Substitutions in a minibinder against the arginine decarboxylase AaxB

The target is the pyruvoyl-dependent arginine decarboxylase AaxB.

Target sequence: MLFNTPDIYTLVSGISEGTSRLNAFDIAILNAGVGNTNLIKLSSILPPNTKFVNKIDYRRGSLVPIAYGSIVSDRKNETIAASVAIGITEEDGFGVIMEYSGVCTAEEARITVSKMAEDAIKHRKMVLKEIKSIAVEHKVENMGCAFCGVPMWYSEKL

Starting binder sequence: MREKLLELLEKLLKLSEKYGGDPEIRAVYEEIKSNPDLDAEDINRLQYRFLKAYVKFVKKNKIKDPEFKKLAGEIFKAFDQIIQEFQQ

The two are predicted to dock like this:
């Protein structure tokens, strides 16, 4: 389709308050640096031979392959969190991405999602080299969102 | 943010003393303190080392102190912020 295999990735997060459920999500992904793109949600795989980069500058309207988790809540004072974790293998940097979101702290989300990533690598009978993760939490004021993701891209399009 | 991370780790190490301390958490602190030139990959590995040590330490000592948990959360956030601040 539109997807050659990506060769770069990063980790992003964002929190927000918005005027509606979808506005909160929109602002959270803007704050995460991916809001002016169309997110094409991936299930869980980090391709082998990808390079971590600190930031990817997307052209507006890009179709961005991304694994992500998010939560939106309108319950005032509720703490919501999102986290992603990549279990990266020893061989060639093939990895499995897990996401978790819920009513919890960022610390709780990170512990949960990191365990999920470890389990995904163990299930594949592969050797875990490292976990990369990011987490964010937000105390809801009116309509809040927490978002974490692993957006990917193509070094040739930079 | 490196200095903030070190300050937070120092506070956690002090709070951990009543449980006998933890050599892996201290090792993470010492590696950051003694190596000003760590890159984002290094900091990512240290965050995961910290996570593993923290979970094991809390479970072993049945730690229920909310100040301890809150401080650990601040440490994770500081790690995230350092990683995000690196330039290519």
């Amino acid at each position: 389709m539109l997807f050659n295999t990506p060769d770069i990735y990063t980790l992003v997060s964002g929190i927000s308050e918005g005027t509606s459920r979808l506005n909160a999500f929109d602002i959270a992904i803007l704050n995460a640096g991916v809001g002016n793109t169309n997110l094409i949600k991936l299930s869980s795989i980090l391709p082998p031979n990808t390079k971590f980069v600190n930031k990817i500058d997307y052209r507006r309207g890009s179709l961005v392959p991304i694994a992500y988790g998010s939560i939106v809540s309108d319950r005032k004072n509720e703490t919501i969190a999102a986290s992603v974790a990549i279990g990266i293998t020893e061989e060639d940097g093939f990895g499995v991405i897990m996401e978790y979101s819920g009513v919890c702290t960022a610390e709780e989300a990170r512990i949960t999602v990191s365990k999920m990533a470890e389990d995904a690598i163990k299930h594949r009978k592969m050797v875990l080299k490292e976990i990369k993760s990011i987490a964010v939490e937000h105390k809801v004021e009116n309509m809040g969102c927490a978002f974490c993701g692993v957006p990917m891209w193509y070094s040739e399009k930079l | 943010m490196r200095e903030k991370l070190l300050e937070l780790l120092e506070k956690l190490l002090k709070l951990s003393e009543k449980y006998g301390g933890d050599p892996e958490i201290r090792a993470v602190y010492e590696e950051i303190k003694s190596n000003p030139d760590l890159d984002a990959e290094d900091i990512n590995r240290l965050q995961y080392r910290f996570l593993k040590a923290y979970v094991k330490f809390v479970k072993k000592n049945k730690i229920k102190d909310p100040e301890f948990k809150k401080l650990a959360g601040e440490i994770f956030k500081a790690f995230d912020q350092i990683i995000q601040e690196f330039q290519q």

All structures and binding effects described here are computed estimates, which only experiments could confirm.

The first trial makes the substitution Gly73Ala in helix 4 of the binder, and the variant underperforms the starting design in silico. Glycine and alanine both only graze the target's Glu107. Alanine generally favors a helix more than glycine does, but its methyl group gains no contact here, and the contacts do not explain the decline. The starting design remains the running best.

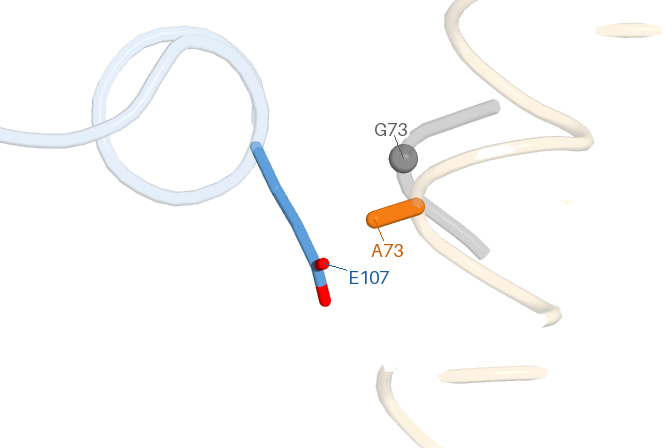
Gly73Ala near target Glu107, with the old side chain in gray, the new one in orange and the target in blue. Here and below, any dashes link polar atoms that lie close in one sampled model; some don't hold up in repeat predictions, and the text doesn't count them.

Arg45Lys, in binder helix 3, performs about as well as the running best in silico. The arginine makes only glancing contact with the target's Glu130, and so does the lysine. Both are long and positively charged, so the exchange probably alters little at this edge of the interface. Arg45 is retained.

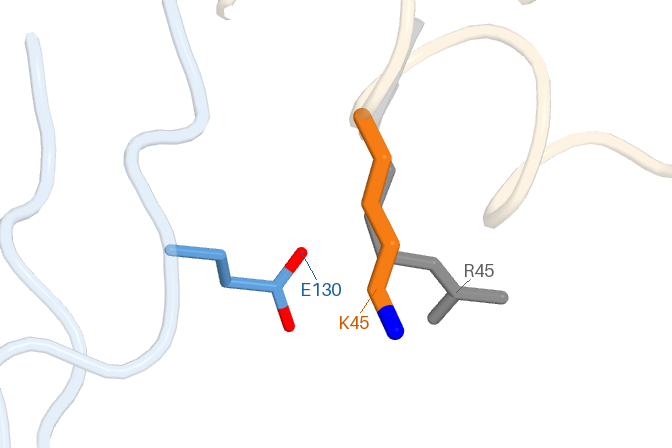
Arg45Lys beside target Glu130.

With Asp80Asn in helix 4, the binder is far less likely to bind, by the model. Asp80 forms a salt bridge with the target's Arg110 and rests against its Ile134. Asparagine, similar in size but neutral, instead makes hydrogen bonds to Arg110 and the backbone of target Ala135. Elsewhere, binder Gln47 gains contacts with Arg110 and the backbone of target Ser133, and binder Leu51 meets target Ile111. These additions do not compensate, which suggests that the charge pairing with Arg110 matters more than the neutral contacts that replace it. Asp80 stays.

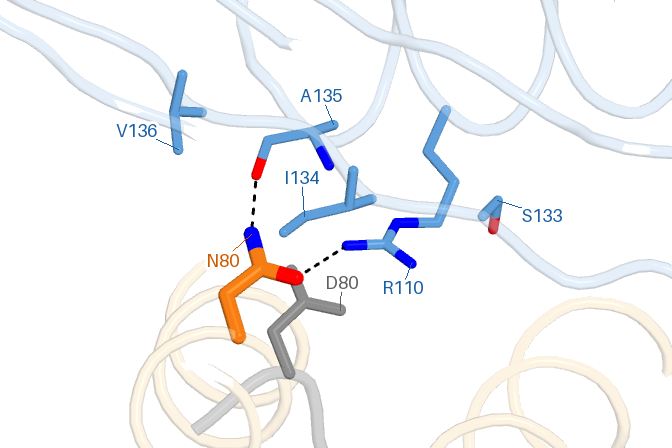
Asp80Asn with target Arg110 and the stretch from Ser133 to Val136.

Glu41Lys reverses a charge in binder helix 3 and leaves the modelled likelihood of binding essentially unchanged. Glu41 lies close to the target's Glu130, a potentially repulsive pairing, whereas the lysine finds no lasting partner. Binder Asn44 gains hydrogen bonds to Glu130 and the backbone of target Ile131, and binder Leu51 settles against target Ser114. Either the repulsion costs little or its relief is offset by something else. The substitution is not carried forward.

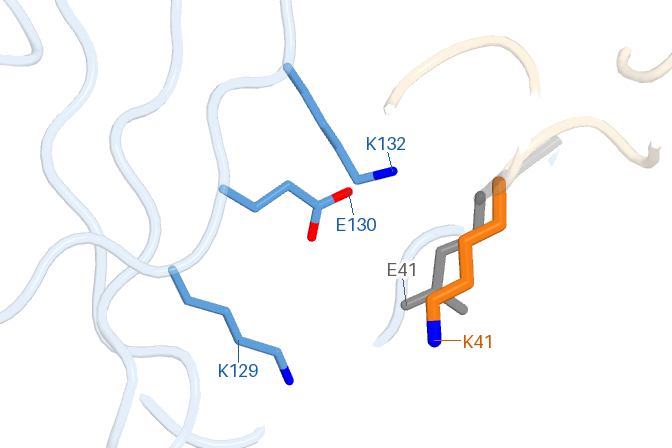
Glu41Lys with target Lys129, Glu130 and Lys132.

At the same position, Glu41Arg underperforms the running best in silico by a wide margin. The arginine lies against the target's Lys129, bringing positive charges together, and the binder shifts on the target. Binder Gln47 loses its hydrogen bond to target Arg110, while binder Asn44 and Asp80 lose their packing against target Lys132 and Ile134, respectively. New contacts from binder Asn44, Tyr48 and Leu51 do not make up the difference. Since lysine is tolerated, positive charge alone is an unlikely cause; the placement of the larger guanidinium group beside Lys129 may be what disturbs the fit.

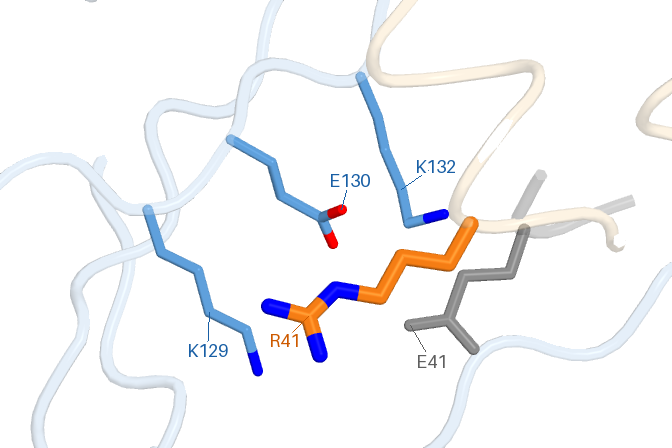
Glu41Arg with target Lys129, Glu130 and Lys132.

Arg45Glu, also in helix 3, makes the design less likely to bind, by the model. The light contact between Arg45 and target Glu130 disappears, and the glutamate has no stable partner. Other binder residues gain contacts: Glu41 with target Lys132, Asn44 with the backbone of target Ser133, and Tyr48 with Glu130. Taken with the neutral result for lysine, the decline suggests that a positive residue suits the neighborhood of Glu130 better than a negative one, since charges can interact without close packing. The running best is unchanged.

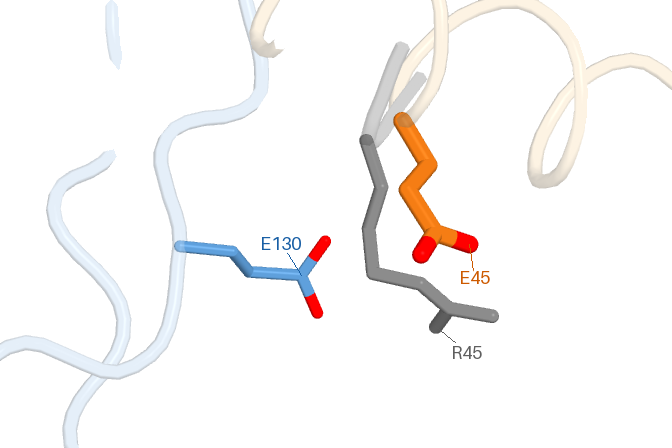
Arg45Glu beside target Glu130.

The binder carrying Glu41Ser underperforms in silico. Serine removes the like-charge pairing with target Glu130 and forms a hydrogen bond to target Lys132. Both changes look favorable, so the contacts leave the result unexplained. A new hydrogen bond need not be a net gain, because its partners must give up bonds to water. Glu41 is kept.

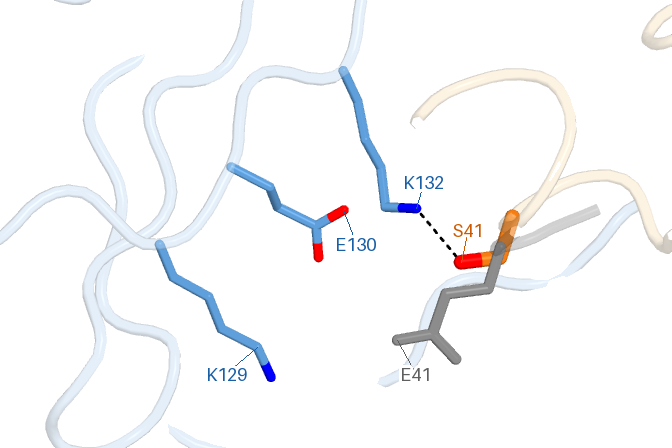
Glu41Ser with target Lys129, Glu130 and Lys132.

Glu41Tyr leaves the binder much less likely to bind, by the model. With glutamate, this position sits near target Glu130; with tyrosine, the binder cannot be placed reliably on the target, so there are no new contacts to interpret. Tyrosine and arginine both end in bulky, flat groups, which may be hard to accommodate here, although bulk cannot account for the serine result. The starting design is still the running best.

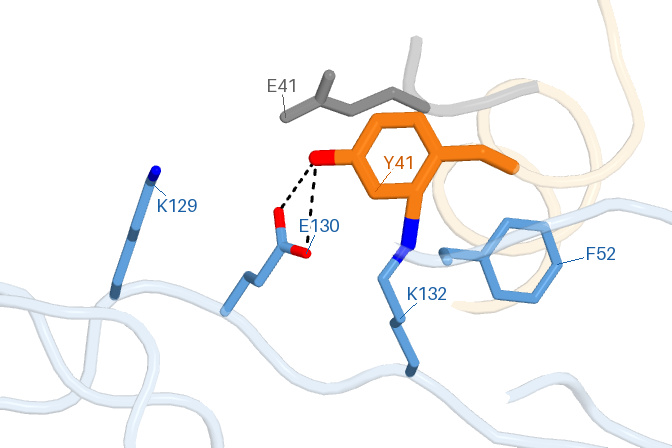
Glu41Tyr with target Phe52, Lys129, Glu130 and Lys132.

Tyr48Val, in binder helix 3, greatly underperforms in silico. Tyr48 packs against the target's Ile131 and makes a hydrogen bond to its Glu118, linking a strand and a helix of the target. The valine variant yields no trustworthy arrangement of the complex. Valine is short, lacks a hydroxyl group and branches close to the backbone, so it probably cannot span the same site. The tyrosine stays.

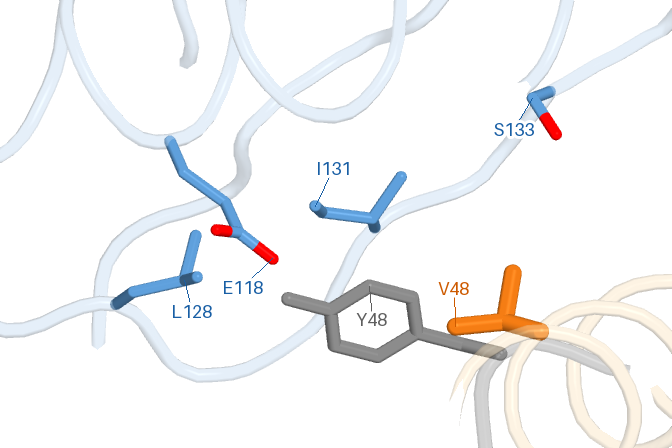
Tyr48Val with target Glu118, Leu128, Ile131 and Ser133.

Phe76Leu, in binder helix 4, outperforms the running best in silico. Phenylalanine lies against the target's Glu107 and Arg110, and leucine touches the same residues, so a change of partners does not explain the gain. Charged side chains have nonpolar stems, and a smaller aliphatic group may fit against these more comfortably than a rigid ring. Leucine's greater preference for helices could also contribute. This variant becomes the running best, and Leu76 is carried forward.

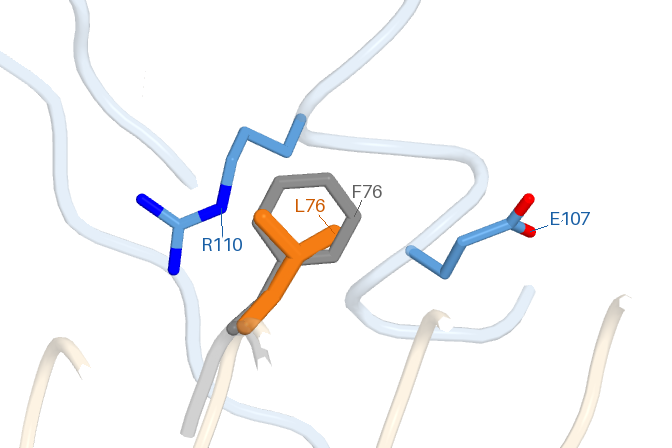
Phe76Leu with target Glu107 and Arg110.

Adding Gln47Trp in helix 3 makes binding far less likely, by the model. Binder Gln47 forms a hydrogen bond to target Arg110, which tryptophan exchanges for packing against Arg110, Ile131 and Ser133 of the target. Binder Glu41 loses its contact with target Phe52 and its salt bridge to target Lys132, and binder Asn44 no longer rests on Lys132. Gains elsewhere, including a salt bridge from binder Lys52 to target Glu118, do not offset this. The large ring appears to cost a useful polar bond while unsettling the neighboring part of the helix, and it is not kept.

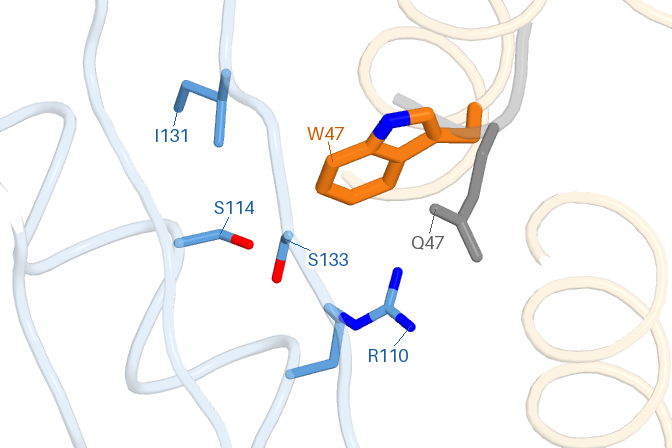
Gln47Trp with target Arg110, Ser114, Ile131 and Ser133.

Leu12Tyr, in binder helix 1, is on a par with the running best in silico. Neither side chain is in sustained contact with the target, consistent with a position that has little direct part in recognition. Leu12 remains.

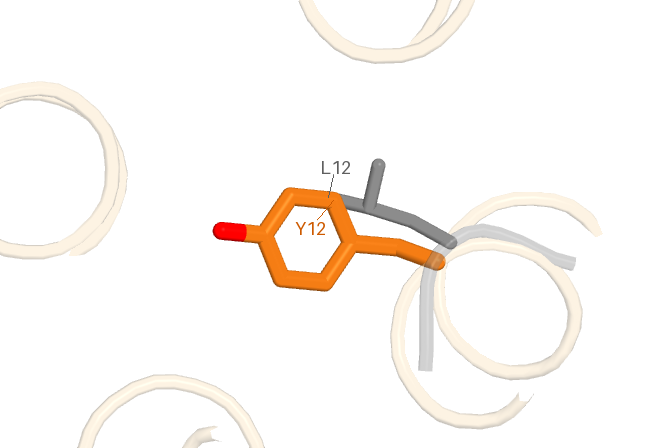
Leu12Tyr, with no target residue near enough to be drawn.

By the model, Lys69Tyr in binder helix 4 makes the design less likely to bind. Lys69 lies along the target's Glu107 and Glu108 and forms a salt bridge with the latter. Tyrosine merely brushes Glu107. A flexible, positive side chain seems better matched to this acidic patch than a neutral ring, and the lysine is retained.

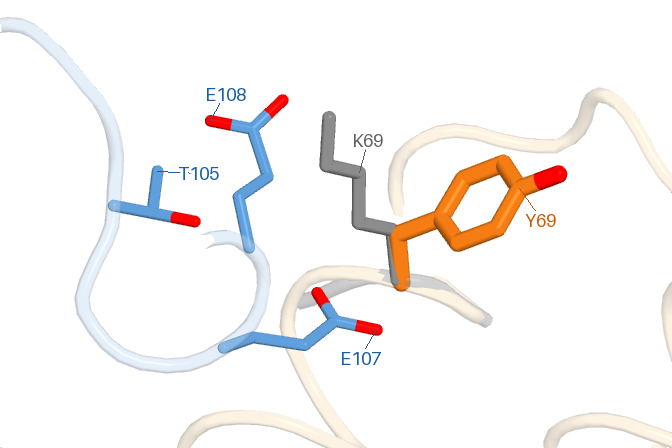
Lys69Tyr with target Thr105, Glu107 and Glu108.

With Asn44Leu in helix 3, the binder outperforms the running best in silico. Asn44 makes a hydrogen bond to the backbone of target Ile131 and rests against target Lys132. Leucine gives up that bond, keeps the Lys132 contact and reaches the target's Leu11 and Phe52. Binder Ala40 also meets Phe52, binder Glu41 packs against Lys132 and is no longer close to target Glu130, and binder Lys69 gains a salt bridge to target Glu107. Binder Leu76 and Gln87 lose packing against target Arg110 and Asn54, respectively. Covering the hydrophobic patch at Leu11 and Phe52 is a plausible source of the gain, perhaps helped by the better charge pairing. Leu44 joins Leu76 in the running best.

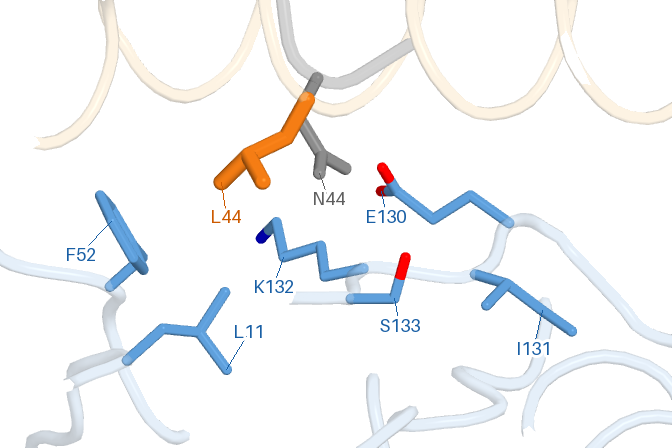
Asn44Leu with target Leu11, Phe52 and the stretch from Glu130 to Ser133.

Tyr48Ile, in binder helix 3, underperforms heavily in silico. Isoleucine preserves the packing against target Ile131 but cannot make tyrosine's hydrogen bond to target Glu118. Binder Leu44 loses target Leu11, and binder Lys69 loses its salt bridge to target Glu107 and its packing against Glu108. New salt bridges from binder Lys52 and Lys77 to target Glu118 and Glu137, respectively, do not rescue the design. Together with the valine result, this suggests that a branched hydrophobic residue is insufficient here, though neither trial separates the value of the ring from that of the hydroxyl group. Tyr48 is kept.

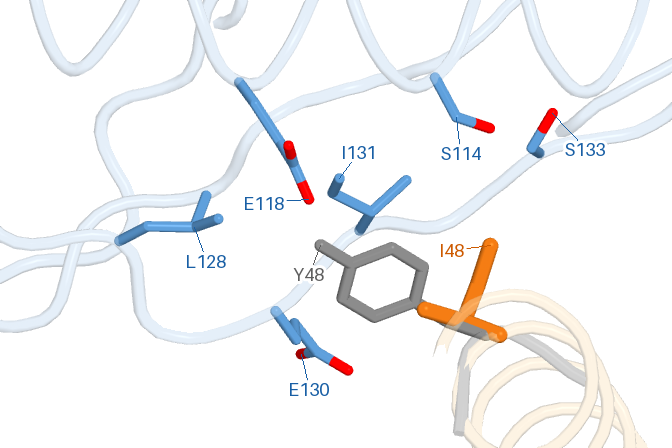
Tyr48Ile with target Ser114, Glu118, Leu128, Glu130, Ile131 and Ser133.

The best design overall is Asn44Leu + Phe76Leu. It far outperforms the starting design in silico, and its interface is predicted with confidence.

Final binder sequence: MREKLLELLEKLLKLSEKYGGDPEIRAVYEEIKSNPDLDAEDILRLQYRFLKAYVKFVKKNKIKDPEFKKLAGEILKAFDQIIQEFQQ

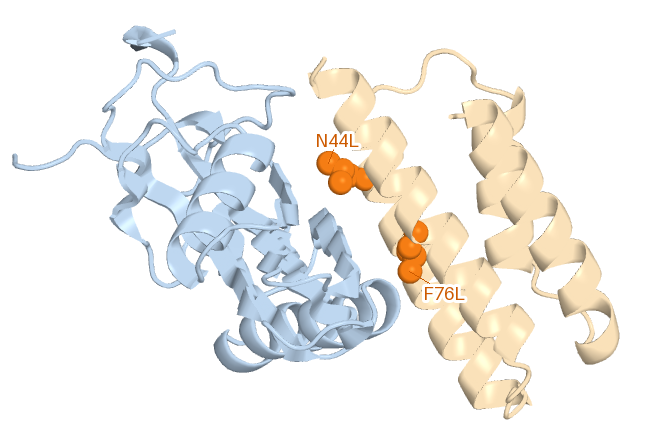
The final complex, with the target in pale blue, the binder in pale orange and the side chains from Asn44Leu + Phe76Leu as orange spheres.

The predictions favor a binder that presents a mixture of nonpolar and well-matched polar side chains along helices 3 and 4. Leucine is preferred to asparagine at position 44, where it covers the target's Leu11 and Phe52, and to phenylalanine at position 76, against target Glu107. Position 48 favors tyrosine, which reaches both Ile131 and Glu118 of the target. Target Arg110 is best served, among the residues tried, by a negative aspartate at 80 and a hydrogen-bonding glutamine at 47, while the acidic Glu107 and Glu108 favor lysine at 69. Binder Ala40, Leu51, Tyr54, Val55, Gln84, Phe86 and Gln87 complete the modelled interface, but their preferences are untested.

The predictions argue against neutralizing binder position 80, placing valine or isoleucine at 48, or introducing tryptophan at 47, tyrosine at 69 or alanine at 73. Near target Glu130, binder position 45 favors a positive residue over a negative one, and position 41 accepts glutamate or lysine but fares worse with serine and much worse with arginine or tyrosine. Added contacts are a poor guide to predicted binding when they come at the expense of the polar bonds to the target's Arg110 and Glu118.